The starting design is a 70-residue minibinder, and its target is an AAA-ATPase, possibly just one domain of it.

Target sequence: MTTIVVADRVERAKRLGAELGLQGRVHPVNIRDVHTGHACRGMTADLILIDDTAWPLDEHARETLGATLIGSDNGQMYRLERVSAEGRPQGQHD

Starting design: QRPKPGETTVTLRPVVPPPPEMQPLVEEVREIAAQLSEEAAFRLVKRLVNHMQAWIERRKAARAGGEAAQ

Predicted complex (target, then binder):
Amino acid sequence: MTTIVVADRVERAKRLGAELGLQGRVHPVNIRDVHTGHACRGMTADLILIDDTAWPLDEHARETLGATLIGSDNGQMYRLERVSAEGRPQGQHD
Amino acid sequence: QRPKPGETTVTLRPVVPPPPEMQPLVEEVREIAAQLSEEAAFRLVKRLVNHMQAWIERRKAARAGGEAAQ
């Protein structure tokens, strides 16, 4: 299987892939190379993981990355999102 | 291990609609991870990603094994 990992730098994408223990072929890419058309054209991937440092995607990047999944019946794309922890204030909706 | 209100944690959010078999799991993990510290949430996200990869590999293997006549 092939997984694309997208971040603001290739080194961060590599580190994220290693921390996740990704199996198979891993393509760490810089989001700017996707924007310029230097990366991901003509590739086929099964899974795409987008680090928060590469978000948001512009329209070109969304189309380029999405195109890599068309050749896969199981293509999936997710954003790794850092959010405020769900702190429900007690009594907010009493 | 619950985070304090306002602390940062990590989740996975679909960018495109996930396969139907993945949808409920992704939703459940996102709800749980939002209540965890960043470290615990990342471990949960890692397990989900490893499951996604295994699921993809099983489907690829089933399709290859089911095509006896080519």

The binder's strand, residues 7 to 14, pairs through backbone hydrogen bonds with the target's edge from R79 to A85. The following loop lies over target W55 and M77, and the first helix touches target Y78. The second helix runs across target L16, L20 and M1, with salt bridges to target R82, D46 and D73.

Nothing here was measured: all structures and effects on binding come from a structure prediction model. Each design is compared with the parent sequence, the best one so far.

Q: Can T11->F with V15->A be regarded as beneficial?

A: No, the pair is predicted to be inconsequential. On the strand, F11 keeps the backbone bond to target E81 and adds packing on E81 and V83. In the loop, the smaller A15 still touches target W55 and M77 but loses Y78 and R79. Gain and loss may cancel, and neither mutation is kept.

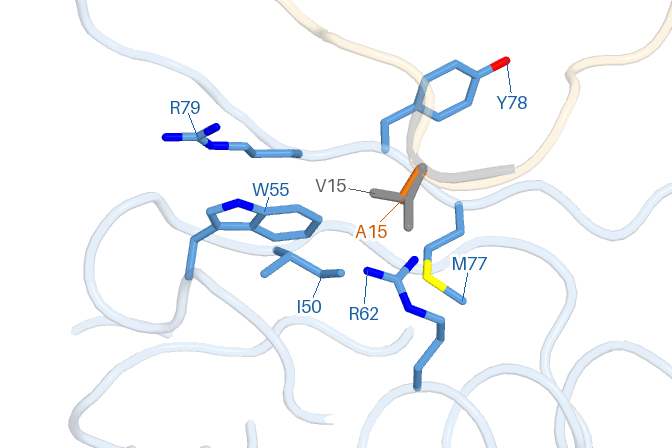
V15->A near target W55, M77, Y78 and R79, with the old side chain gray, the new one orange and target residues blue. In every panel, a dashed line is a polar contact in that particular model; the description keeps to bonds found in a majority of the models.

Q: True or false: A68->P would cost the binder some of its binding.

A: False; predicted binding is retained. Proline disrupts helices, but this position is at the far end of the second helix, where neither residue makes steady contact with the target. A68 stays.

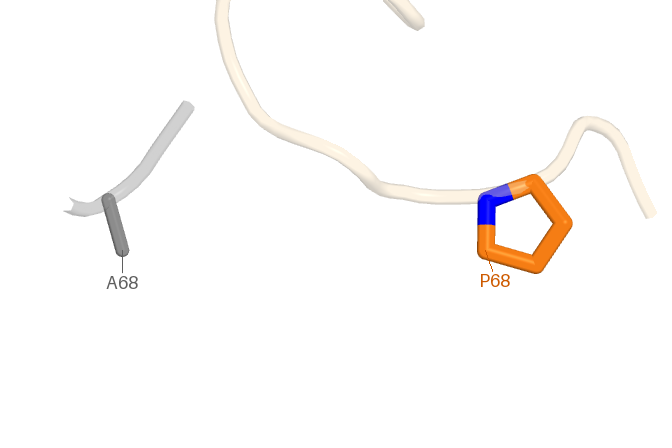
A68->P, with the old binder laid onto the new pose and no target residue near enough to draw.

Q: Should N50->H be avoided?

A: Not necessarily; it is modelled as neutral. N50, in the second helix, only grazes target L20 and G21, whereas histidine hydrogen-bonds to their backbone. Such bonds may do little more than replace bonds to water. The parent sequence is unchanged.

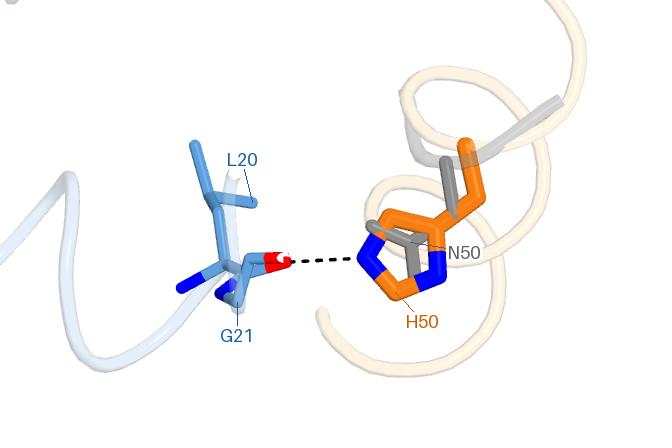
N50->H beside target L20 and G21.

Q: Do A34->V and K60->Q together help engage the target?

A: No, the computed result is about the same. V34, in the first helix, loses alanine's backbone bond to target E86, and Q60, in the second, turns a salt bridge with target D46 into a hydrogen bond. Elsewhere, binder T11 gains a bond to target E81 while binder E57 loses one to target M1. Neither mutation is adopted.

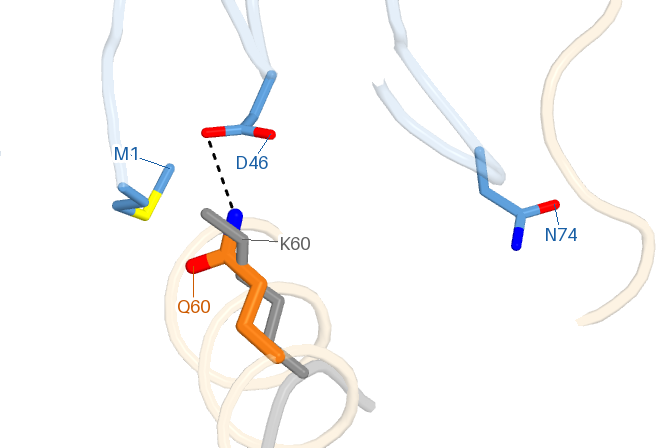
K60->Q with target M1, D46 and N74.

Q: True or false: P3->A would weaken binding.

A: False; the design gains predicted binding. In the binder's opening loop, proline packs on target A85, while alanine hardly reaches it, so the contacts do not explain the gain. Perhaps a more flexible backbone lets the nearby strand settle. A3 joins the parent sequence.

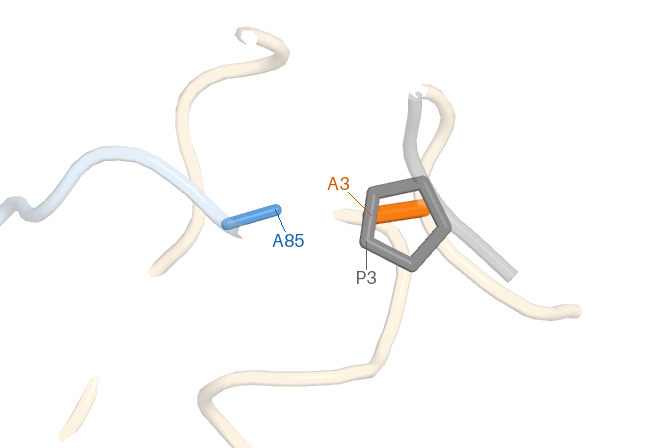
P3->A next to target A85.

Q: Is T9->Q a mutation to avoid?

A: Yes, predicted binding drops. The strand's backbone bond to target V83 survives, but the side chain's packing shifts from V83 to A85. Threonine is short, branched and well suited to a strand, and the long, flexible glutamine may fit this spot less well. T9 stays.

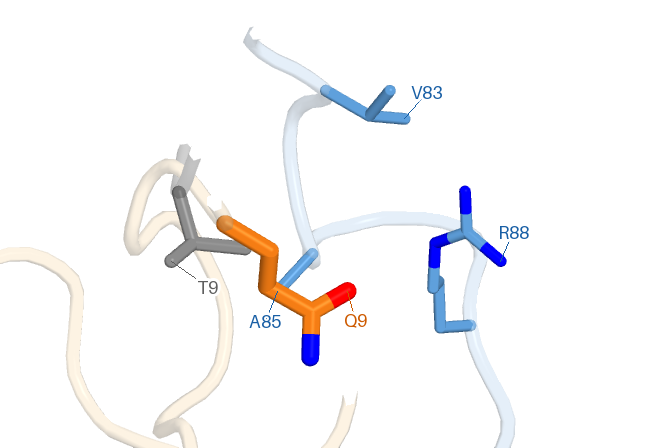
T9->Q with target V83, A85 and R88.

Q: Can P18->M with A34->M be counted as beneficial?

A: No, the model finds little difference. In the loop, M18 packs on target Y78 as proline does. In the first helix, A34 only brushes target A85 in the parent sequence, whereas M34 packs on target V83 and E86 and bonds to the E86 backbone. The extra contact brings no net advantage, and the pair is dropped.

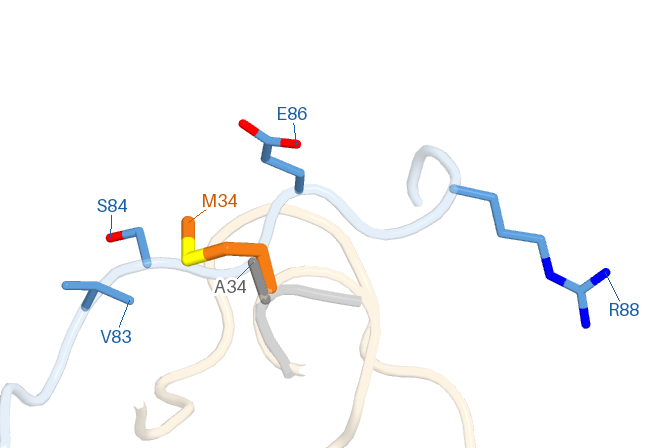
A34->M among target V83, S84, E86 and R88.

Q: True or false: T8->I with L12->I would cost some binding.

A: False; binding is predicted to improve. T8 makes only glancing contact with target R82 and V83, while I8 packs on R82 and S84. I12 covers target Y78 and L80 just as leucine does, although binder T9 and V10 lose some packing. Isoleucine branches close to the backbone and favors strands, so it may steady this one, but the credit cannot be divided. Both mutations enter the parent sequence.

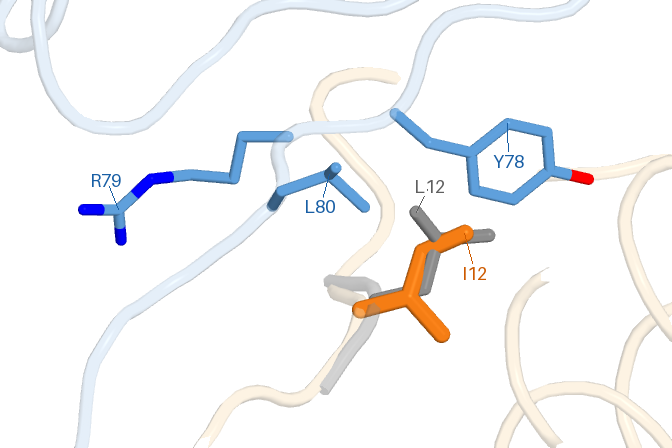
L12->I against target Y78, R79 and L80.

Q: Should V10->W be avoided?

A: Not necessarily; the prediction is neutral. On the strand, valine now lies at the edge of contact with target L80 and E81. Tryptophan packs on target L80 and R82, and binder I8 and T9 gain backbone bonds to R82. There seems to be room for a large ring but no reward for it, so V10 stays.

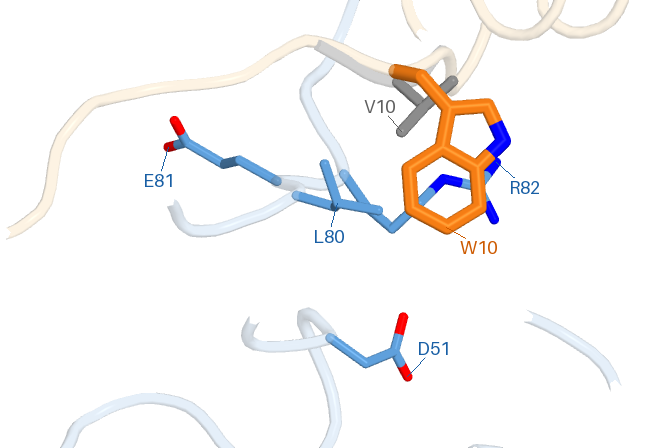
V10->W with target D51, L80, E81 and R82.

Q: Does R59->N benefit the interaction?

A: No, it is computed to be inconsequential. Arginine reaches from the second helix to hydrogen-bond with target N74 and pack against it, while the shorter asparagine scarcely gets there. That contact appears dispensable, though R59 is kept.

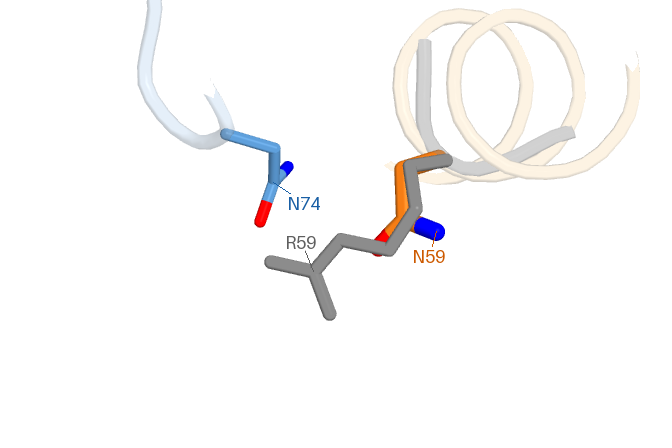
R59->N near target N74.

Q: True or false: V15->H would give up some binding.

A: True, binding is lost in the prediction. Histidine keeps the loop's contacts with target W55 and M77 but loses Y78 and R79, and binder P18 also leaves Y78. Alanine lost the same two contacts at position 15 without a net penalty, albeit alongside T11->F. The likelier problem is therefore a bulky, polar ring in a largely nonpolar site. V15 stays.

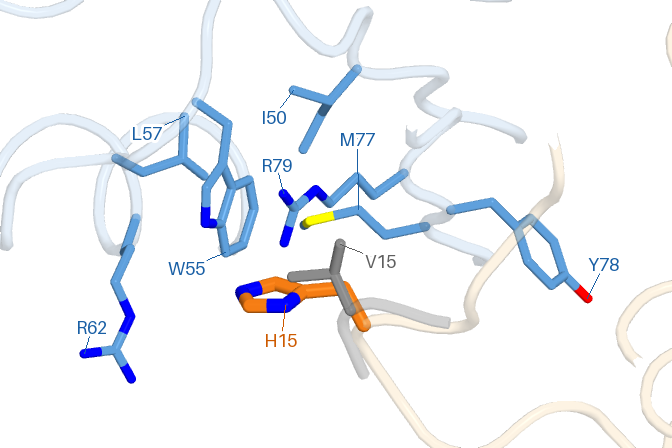
V15->H among target W55, R62, M77, Y78 and R79.

Q: Should I12->L with Q53->M be avoided?

A: Yes, modelled binding falls. The restored leucine on the strand still touches target Y78 and L80. In the second helix, M53 keeps the packing on target M1, L22 and Q23, but lacks glutamine's amide and so loses hydrogen bonds to target T3 and the Q23 backbone. That is a plausible cause, though undoing I12 may also contribute. Both mutations are discarded.

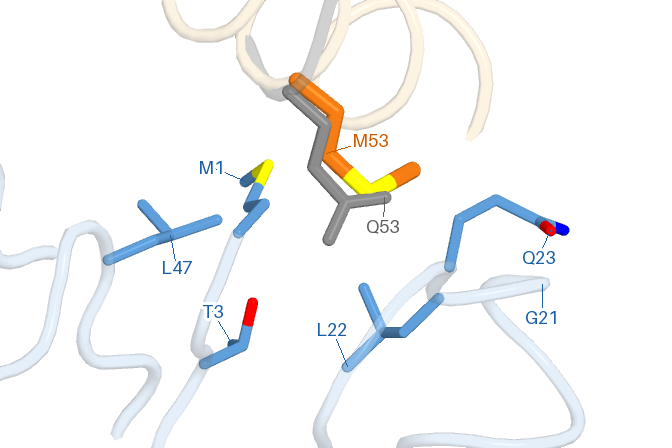
Q53->M with target M1, T3, L22 and Q23.

Q: Can E31->R be regarded as beneficial?

A: No, predicted binding is essentially unchanged. Neither side chain at this first-helix position makes steady contact with the target. Its neighbor R30 gains a salt bridge to target E81, with no evident payoff. E31 stays.

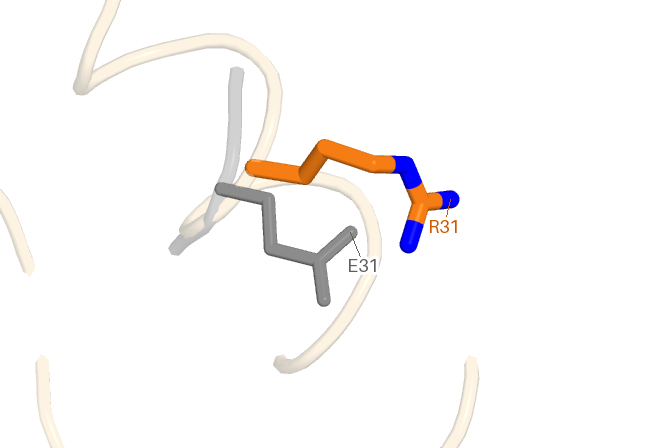
E31->R, with no target residue close enough to show.

Q: True or false: V26->I would loosen the binder's hold.

A: False; binding is expected to hold steady. Both residues pack from the first helix onto target Y78, so the extra carbon seems to be tolerated without adding much. The parent sequence keeps V26.

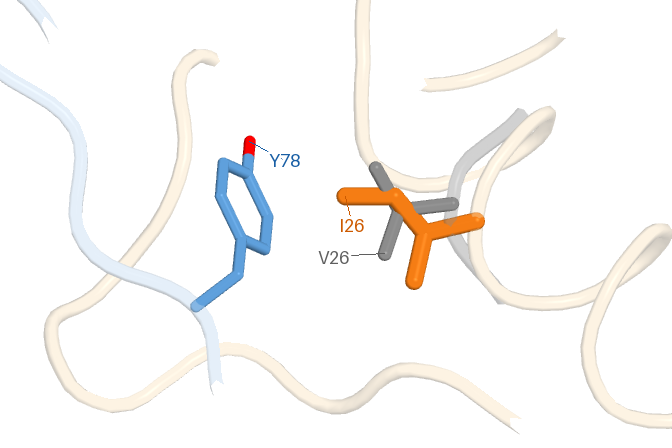
V26->I against target Y78.

Q: Are A3->R and E7->I, taken together, to be avoided?

A: Yes, predicted binding drops sharply. R3 has no steady target contact in the opening loop. I7, at the start of the strand, keeps the backbone bond to target A85 and adds packing there. Farther off, binder E38 loses its salt bridge to target R82. That loss may matter, as may removing an acid and adding a base near an arginine-rich target edge. Neither mutation can be blamed alone, and neither is kept.

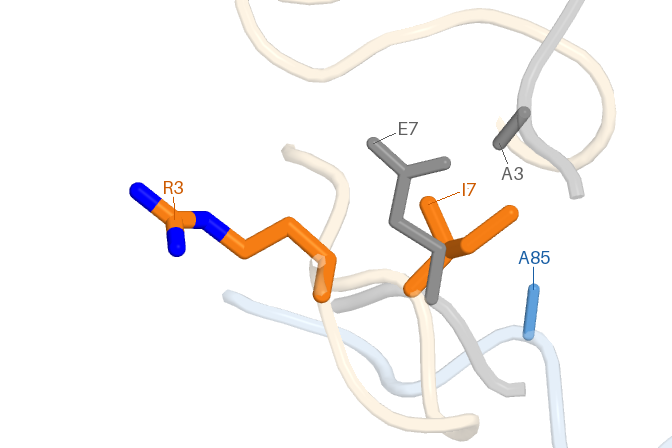
E7->I and A3->R near target A85.

Q: Do K46->R and N50->F improve engagement of the target?

A: No, the modelled effect is negligible. Both sit in the second helix. R46 packs on target L20 as lysine does, presumably through its carbon chain, while F50 gives up asparagine's faint contact with target L20 and G21. The parent sequence stands.

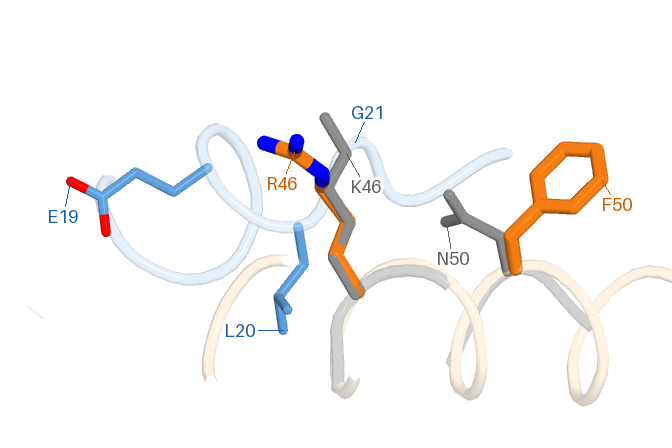
K46->R and N50->F with target E19, L20 and G21.

Q: True or false: E7->D with T9->V would cost the binder some binding.

A: True, and the predicted loss is large. The strand's backbone bonds to target A85 and V83 persist, and V9 adds packing on A85. However, binder T11 comes off target V83, and the bridge from binder E38 to target R82 disappears again. Aspartate preserves the charge at position 7 but is shorter and less suited to strands. Valine suits strands but lacks threonine's hydroxyl. Either could be responsible, and both are rejected.

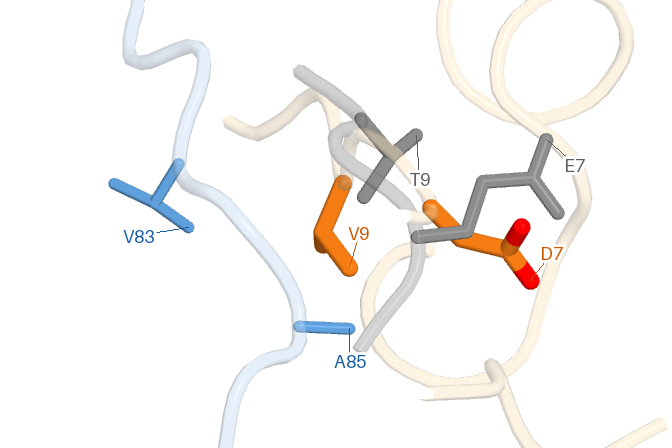
T9->V and E7->D beside target V83 and A85.

Q: Should R13->S be avoided?

A: Not necessarily; it is computed to be neutral. On the strand, R13 forms a salt bridge with target E81 but also lies near the like-charged target R79. Serine hydrogen-bonds to E81 and keeps the backbone bond and packing with R79. Losing an attraction and a repulsion together may even out. R13 stays.

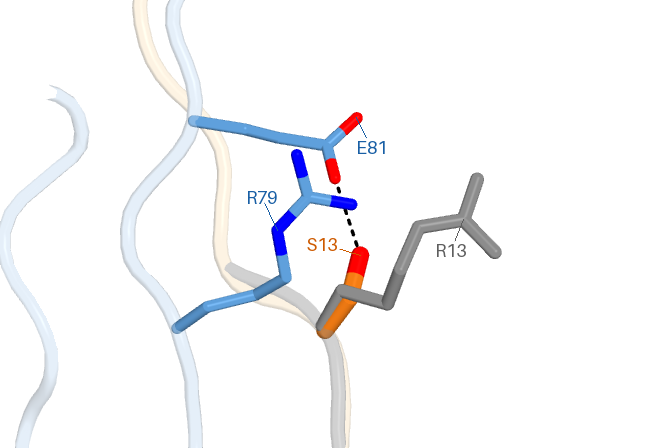
R13->S with target R79 and E81.

Q: Can K4->R be regarded as beneficial?

A: No, it makes little predicted difference. Both residues are positive, and both merely skim target A85 from the opening loop. K4 stays.

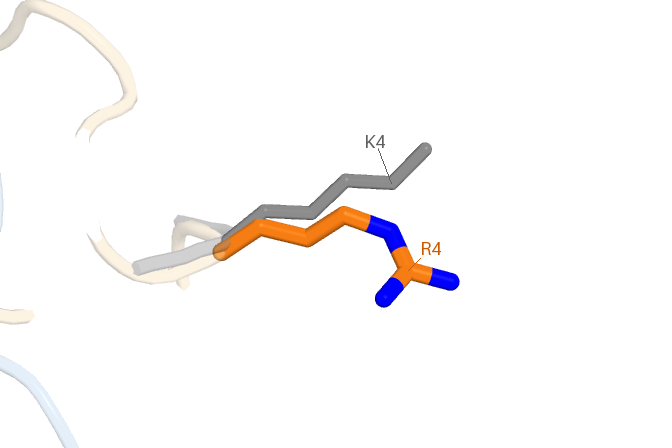
K4->R, with no target residue within drawing distance.

The best design overall carries P3->A, T8->I and L12->I. It is predicted to bind far better than the starting design, and its modelled interface is confident.

Final design: QRAKPGEITVTIRPVVPPPPEMQPLVEEVREIAAQLSEEAAFRLVKRLVNHMQAWIERRKAARAGGEAAQ

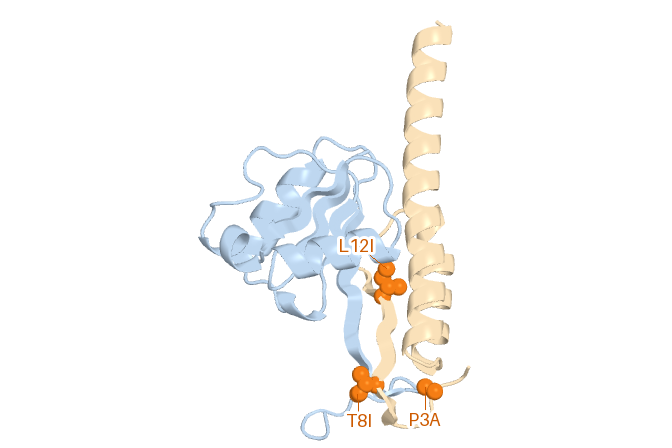
The final complex, with the target pale blue, the binder pale orange and the side chains that differ from the start as orange spheres.

The predictions favor a binder that pairs a strand with the target's R79 to A85 edge. They favor isoleucine at binder positions 8 and 12, as a pair, to cover target R82, S84, Y78 and L80, with alanine over proline at position 3. They also favor keeping binder E7 and T9: every design that changes either fares worse, though only T9 is tested alone. Both of the largest drops involve position 7 and coincide with loss of the salt bridge from binder E38 to target R82.

Beyond the strand, the models prefer a compact nonpolar residue at binder position 15, against target W55 and M77, and disfavor histidine there. At position 53 they lean toward glutamine, which can both pack and hydrogen-bond near target T3 and Q23. Binder F42 on target L16 and L20, and I56 on target M1, also form part of the interface but are untested. Extra bulk at binder positions 10, 26 and 34, or new hydrogen bonds from position 50, bring no predicted gain, so added contacts alone are a poor guide to what this target favors.